# Mutating a minibinder against a RelE/ParE family toxin

The binder covered a surface of strands, adjoining loops and part of a helix on a type II toxin-antitoxin RelE/ParE family toxin from the DPANN group. All structures and binding outcomes described here were predicted from models of the complex, and none was measured.

Target sequence: MIDVVVTFDEDFAGQKYDQLKKDVKNNTSKPDKPTYSQLLDKIDQTILLLKKNPTKGNLIPRMYLNKKTFDMYQTNKIFRIELIGYWRLLYTIIGHPDHKEVMVLDFMDHDKYNKIFNYRKR

Starting minibinder, 83 residues: MSEEEQKRRILIRILLHIIRFLGKKYGDKKFGKKVKKLAKKEVKEGKNPDPAAILIKLALEIAREKFGEEAEKELEEVIKYQQ

Folding the sequences together gives this model.
Amino acid sequence: MIDVVVTFDEDFAGQKYDQLKKDVKNNTSKPDKPTYSQLLDKIDQTILLLKKNPTKGNLIPRMYLNKKTFDMYQTNKIFRIELIGYWRLLYTIIGHPDHKEVMVLDFMDHDKYNKIFNYRKR
Amino acid sequence: MSEEEQKRRILIRILLHIIRFLGKKYGDKKFGKKVKKLAKKEVKEGKNPDPAAILIKLALEIAREKFGEEAEKELEEVIKYQQ
Repeated sequence: MIDVVVTFDEDFAGQKYDQLKKDVKNNTSKPDKPTYSQLLDKIDQTILLLKKNPTKGNLIPRMYLNKKTFDMYQTNKIFRIELIGYWRLLYTIIGHPDHKEVMVLDFMDHDKYNKIFNYRKR
Repeated sequence: MSEEEQKRRILIRILLHIIRFLGKKYGDKKFGKKVKKLAKKEVKEGKNPDPAAILIKLALEIAREKFGEEAEKELEEVIKYQQ
């Protein structure tokens, strides 16, 4: 069986993940949004899911990628997978000789996702 | 930006990630930053620098010095797979 390793981009997604863990300890929530604990739990569940099936997410079509997305993530191979409350997790897949690596690039709510990938032309 | 320049930036991104991962595996969380800093210095000094090549050279040399030959071989094999 092919091993799958899930990692975070240390300079961005990893820092956001670490901050989320700290925010869960503070237990702050709002009625119309997922709590930090719910979000963290879903991210952790999604990591386990991706370990079993790295291509479970949807590859973002090239037409939605541009200089902005490349500057942010330094790749044109970006997968999207749904979390909770219309949050999305972005990742890429890196091949290794003896395993596949899922590198988490970002996670964000619906509004931020649309701002990043919102392209005026169709 | 040209397609070739995008490919180079993608390679450098992946290399930095792999180098940081190796450092963590061998107990040096600062390995990736150290290698990146030295590579930037060598690029500034270089006559015809290839940032990816310099990064690969330095990562392999320092990994051997700090973590030993097995770590260097492991890193070399992963790097070859990306090219």

Each candidate added a mutation to the working design, the best binder so far, and was compared with it.

## 1. R13A

The first candidate examined R13A in binder helix 1, where Arg13 formed a salt bridge with target Asp9, hydrogen-bonded to the Tyr73 backbone and rested against Gln74. Predicted binding was essentially unaffected, and arginine stayed. Alanine kept only the Gln74 contact, suggesting that the polar interactions brought little net benefit.

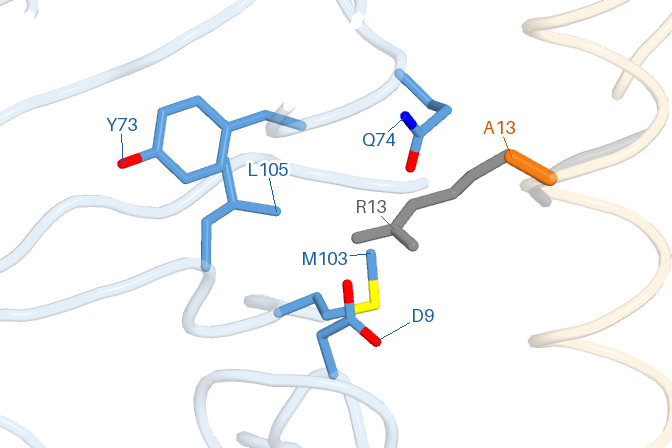
R13A is shown near target Asp9, Tyr73 and Gln74, with the old side chain gray, the new one orange and target residues blue. In every panel, a dashed line is a polar contact in that particular model; the text goes by what most predictions agree on, which may be fewer bonds.

## 2. Q6L

Q6L replaced a helix 1 glutamine that touched target Phe70 and hydrogen-bonded to Asn76. It lowered predicted affinity and was dropped. No reliable pose emerged, but leucine's side chain cannot hydrogen-bond, which may explain the loss.

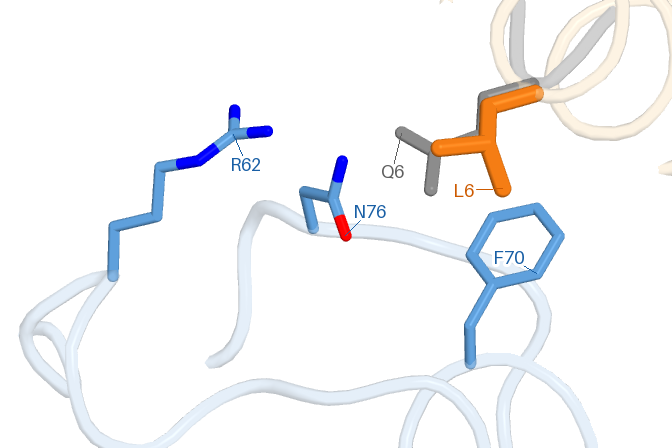
Q6L is shown with target Arg62, Phe70 and Asn76.

## 3. K24R

Lys24, in binder helix 1, formed a salt bridge with target Glu10. When K24R was introduced, modeled binding was left about the same, so lysine remained. Arginine preserved the charge, though the pose was too uncertain to confirm the bridge.

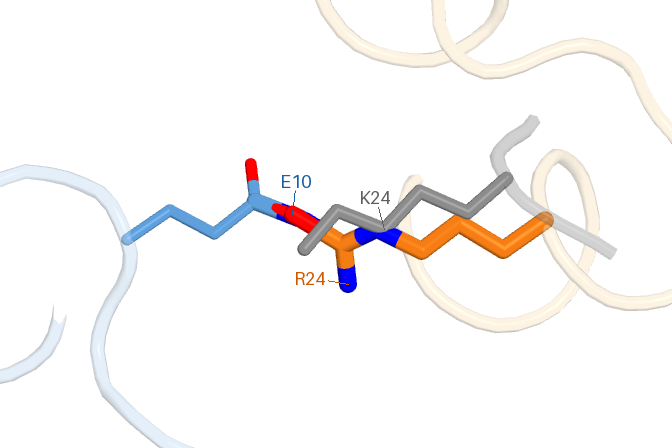
K24R is shown with target Glu10.

## 4. Y81A

Y81A was examined in binder helix 4, where Tyr81 lay against target Gly95, His96 and Pro97. Predicted binding was diminished, and tyrosine stayed. The candidate could not be placed confidently; alanine was probably too small to cover this patch.

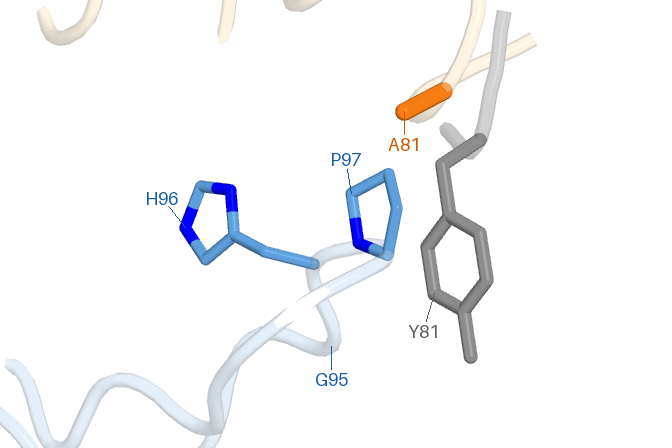
Y81A is shown with target Gly95, His96 and Pro97.

## 5. R13E

R13E reversed the charge of binder Arg13, which contacted target Asp9, Tyr73 and Gln74. It lowered computed affinity and was discarded, with no dependable pose to inspect. Since alanine had been tolerated, repulsion from Asp9 was a likelier cause than the loss of arginine.

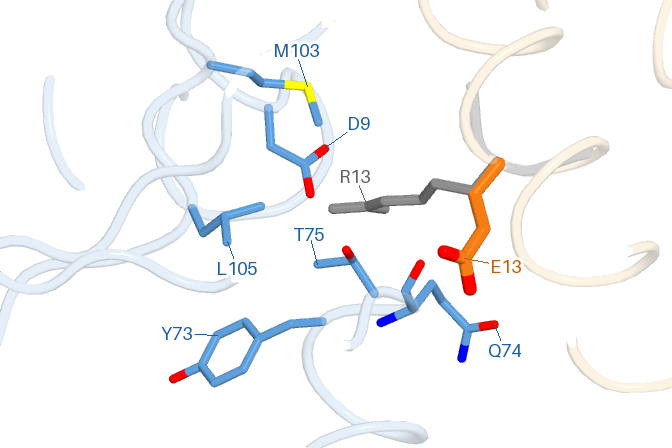
R13E is laid onto the earlier design's pose near target Asp9, Tyr73 and Gln74.

## 6. Y81Q

When Y81Q replaced the binder ring covering target Gly95, His96 and Pro97, predicted binding weakened, and the working design stood. The new contacts were uncertain. Glutamine reaches farther than alanine, but its flexible, polar side chain apparently could not stand in for a ring.

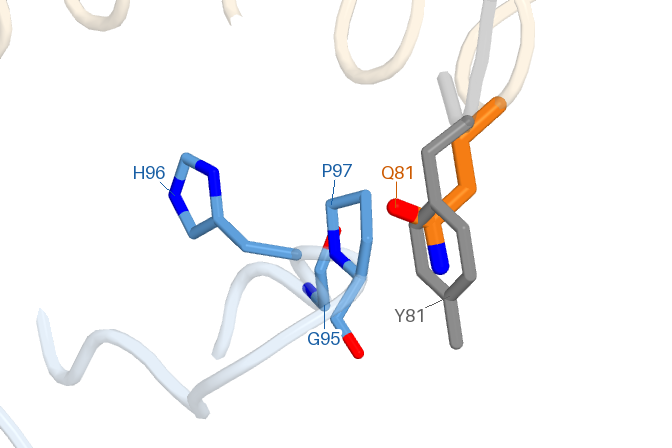
Y81Q is shown beside target Gly95, His96 and Pro97.

## 7. R20H

This candidate examined R20H in helix 1, where Arg20 leaned on target Glu10 and formed a salt bridge with Asp11. Predicted binding was greatly enhanced, and it became the working design.

His20 kept the Glu10 contact without the bridge, while binder Arg13 gained a contact with target Met103. A compact ring may have suited this loop better than a long, flexible chain, although the contacts did not explain so large a gain.

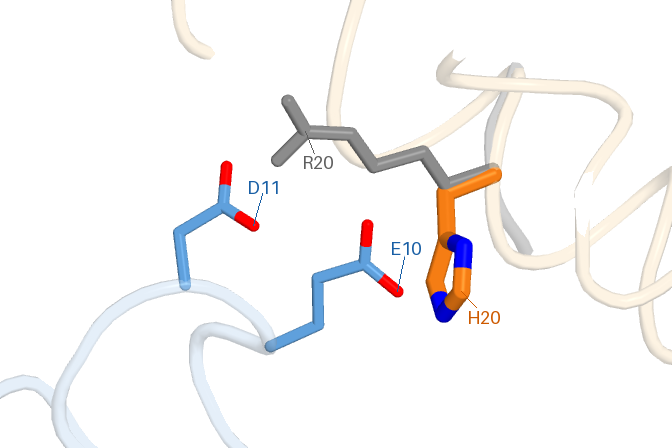
R20H is shown with target Glu10 and Asp11.

## 8. Y81F

Y81F removed the hydroxyl from the binder ring facing target Gly95, His96 and Pro97. It kept predicted affinity about level and was not adopted. Phenylalanine held the same contacts. Together with the alanine and glutamine results, this pointed to the aromatic ring as the useful part of tyrosine.

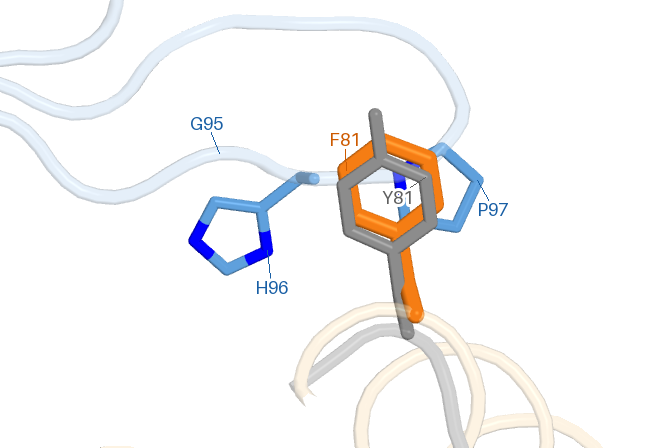
Y81F is shown against target Gly95, His96 and Pro97.

## 9. E77L

Glu77, in binder helix 4, touched target Pro97. When E77L was introduced, computed binding was essentially unchanged, and glutamate stayed. Leucine also touched Pro97, so extra hydrophobicity seemed to offer little here.

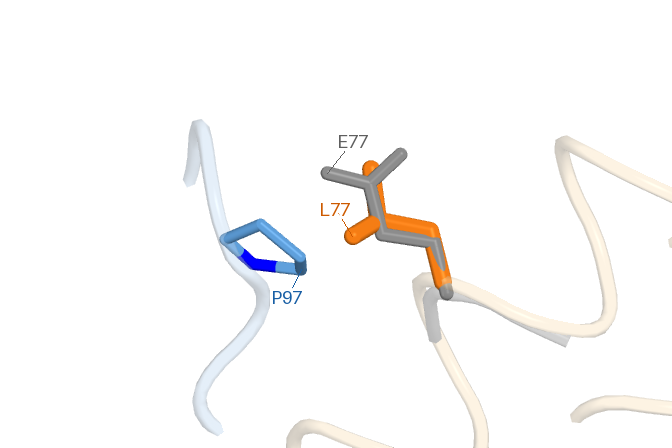
E77L is shown with target Pro97.

## 10. I10T

I10T was examined in helix 1, where Ile10 nestled against target Phe70 and Thr75. Predicted binding was greatly enhanced, and the mutation joined R20H in the working design.

Thr10 kept the Thr75 contact, gave up Phe70 and hydrogen-bonded to the target's Gln74 backbone, while binder Arg13 lost its contact with target Met103. Threonine is branched like isoleucine but carries a hydroxyl, which probably helped by satisfying a polar backbone group.

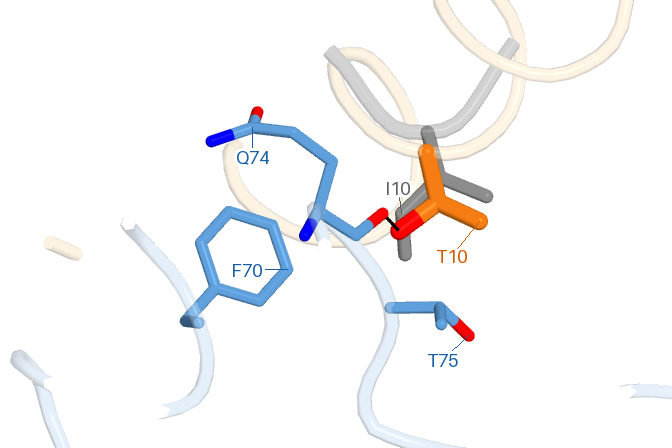
I10T is shown with target Phe70, Gln74 and Thr75.

## 11. F21E

F21E replaced a helix 1 phenylalanine resting on Thr7, in a target strand. It raised predicted affinity and was carried forward.

Glu21 still touched Thr7, and target Glu10 gained a salt bridge from binder Arg13 and a hydrogen bond from binder His17. The benefit may therefore have been indirect, arising through neighbors along the helix.

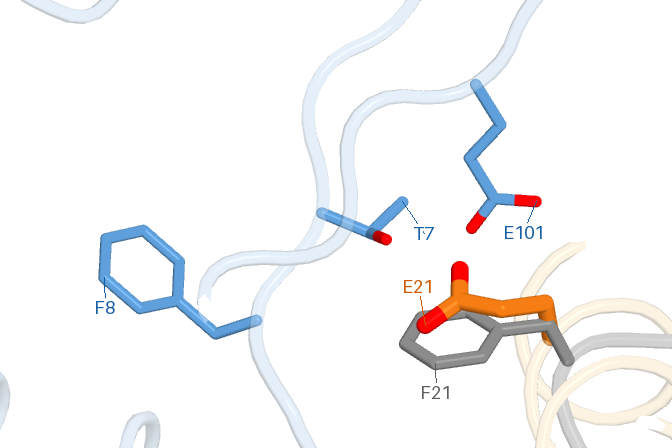
F21E is shown with target Thr7, Phe8 and Glu101.

## 12. E21A

When E21A trimmed the binder's new glutamate, which lay against target Thr7, modeled binding weakened, so Glu21 stayed. Alanine made no persistent target contact, suggesting that this position needed enough length to reach the strand.

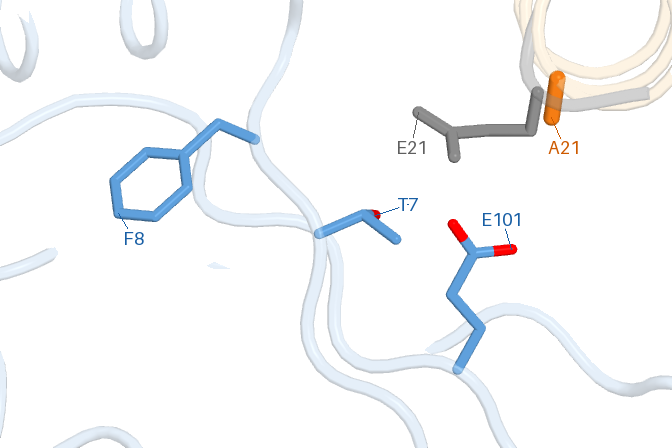
E21A is shown near target Thr7, Phe8 and Glu101.

## 13. Q82W

Q82W was examined in helix 4, where Gln82 hydrogen-bonded to the backbone of target Gly95. Predicted binding was diminished, and glutamine was retained. Tryptophan kept that bond and pressed against target Ile94 and Gly95, but binder Ile14 lost its own contact with Ile94. The bulky ring may have crowded out existing packing.

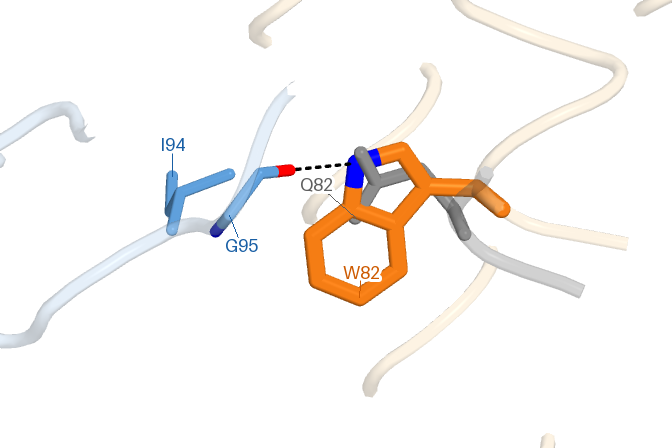
Q82W is shown with target Ile94 and Gly95.

## 14. T10Q

T10Q lengthened the helix 1 residue that bonded to the target's Gln74 backbone and touched Thr75. It lowered computed affinity, so Thr10 stayed.

Glutamine kept the Thr75 contact but lost the hydrogen bond. Binder Ile14 also parted from target Ile94, while binder Arg9 gained a salt bridge with target Asp71. Polarity alone seemed insufficient: the hydrogen bond probably depended on threonine's short reach.

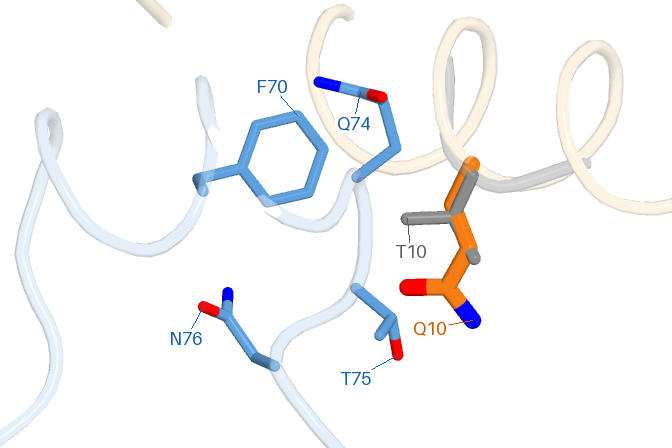
T10Q is shown with target Phe70, Gln74, Thr75 and Asn76.

## 15. L16H

Leu16, in binder helix 1, only grazed target Glu10. When L16H was introduced, predicted binding was left about the same, and leucine remained. Histidine was equally peripheral, and a new salt bridge between binder Lys36 and target Asp11 brought no evident advantage.

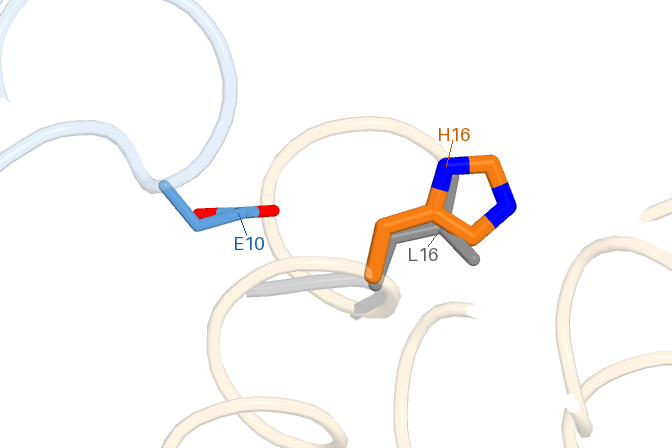
L16H is shown with target Glu10.

## 16. I14T

I14T was examined in helix 1, where Ile14 met target Ile94. Modeled binding was essentially unaffected, and the mutation was not kept. Threonine preserved the contact, perhaps because it shares isoleucine's branched shape.

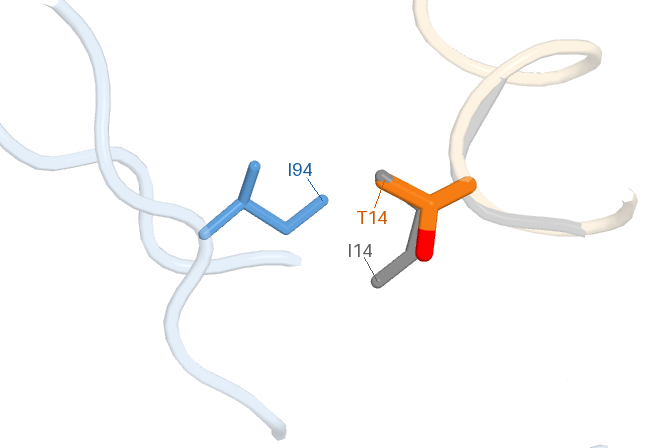
I14T is shown with target Ile94.

## 17. V78G

V78G removed a helix 4 side chain that sat against target His96. It sharply lowered predicted affinity and was rejected.

Gly78 made no lasting target contact, and the binder shifted. Its Met1 and Gln6 left target Phe70, and Gln6 traded its hydrogen bond with target Asn76 for one with the Asp11 backbone. Binder Lys7 now touched target Asp71, and binder Arg9 formed a salt bridge with target Asp11. Glycine offers little packing surface and tends to destabilize helices, either of which could have unseated the binder.

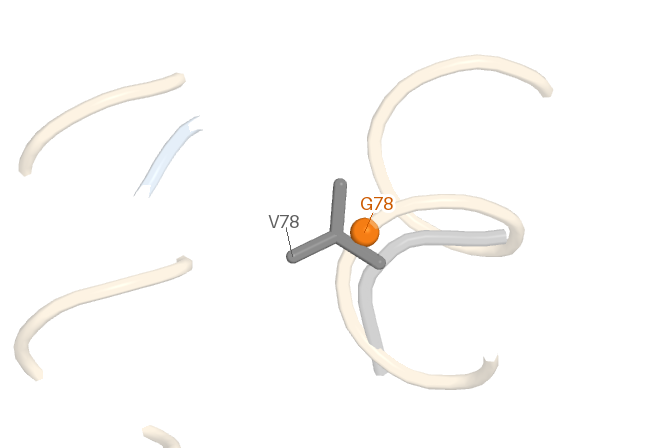
V78G is shown with the old binder laid onto the new pose and no target residue close enough to draw.

## The resulting design

The best design combined R20H, I10T and F21E, and was predicted to bind far better than the starting minibinder.

Final sequence: MSEEEQKRRTLIRILLHIIHELGKKYGDKKFGKKVKKLAKKEVKEGKNPDPAAILIKLALEIAREKFGEEAEKELEEVIKYQQ

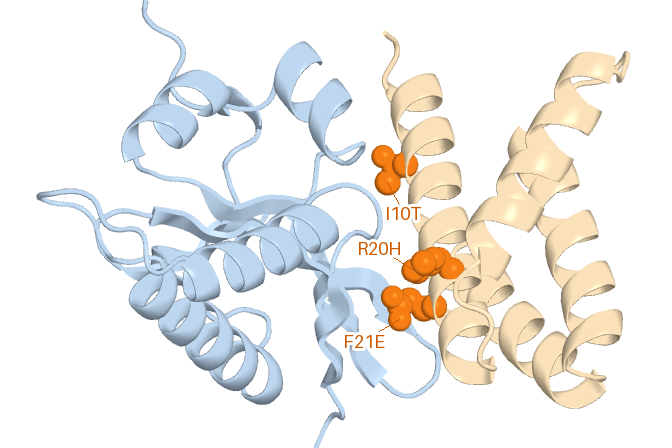
The whole final complex is shown with the target pale blue, the binder pale orange and the side chains changed by I10T, R20H and F21E as orange spheres.

## What this target wanted from a binder

Binder helix 1 carried most of the modeled interface. The predictions favored glutamine at position 6, beside target Phe70 and Asn76, and a short, hydroxyl-bearing threonine at 10, facing the target's Gln74 backbone. They preferred histidine at 20 against target Glu10 and glutamate at 21 against target Thr7. Binder His17 hydrogen-bonded to target Thr7, Glu10 and Glu101, but was never varied.

In helix 4, the predictions favored an aromatic ring at 81 over target Gly95, His96 and Pro97, supported by valine at 78 and glutamine at 82. Binder positions 14, 16, 24 and 77 tolerated the one replacement tried at each.

The models argued against leucine at binder position 6, glutamine at 10, negative charge at 13, alanine at 21, glycine at 78, loss of the ring at 81 and tryptophan's bulk at 82. Overall, close fit and well-placed hydrogen bonds appeared to guide predicted affinity better than salt bridges alone.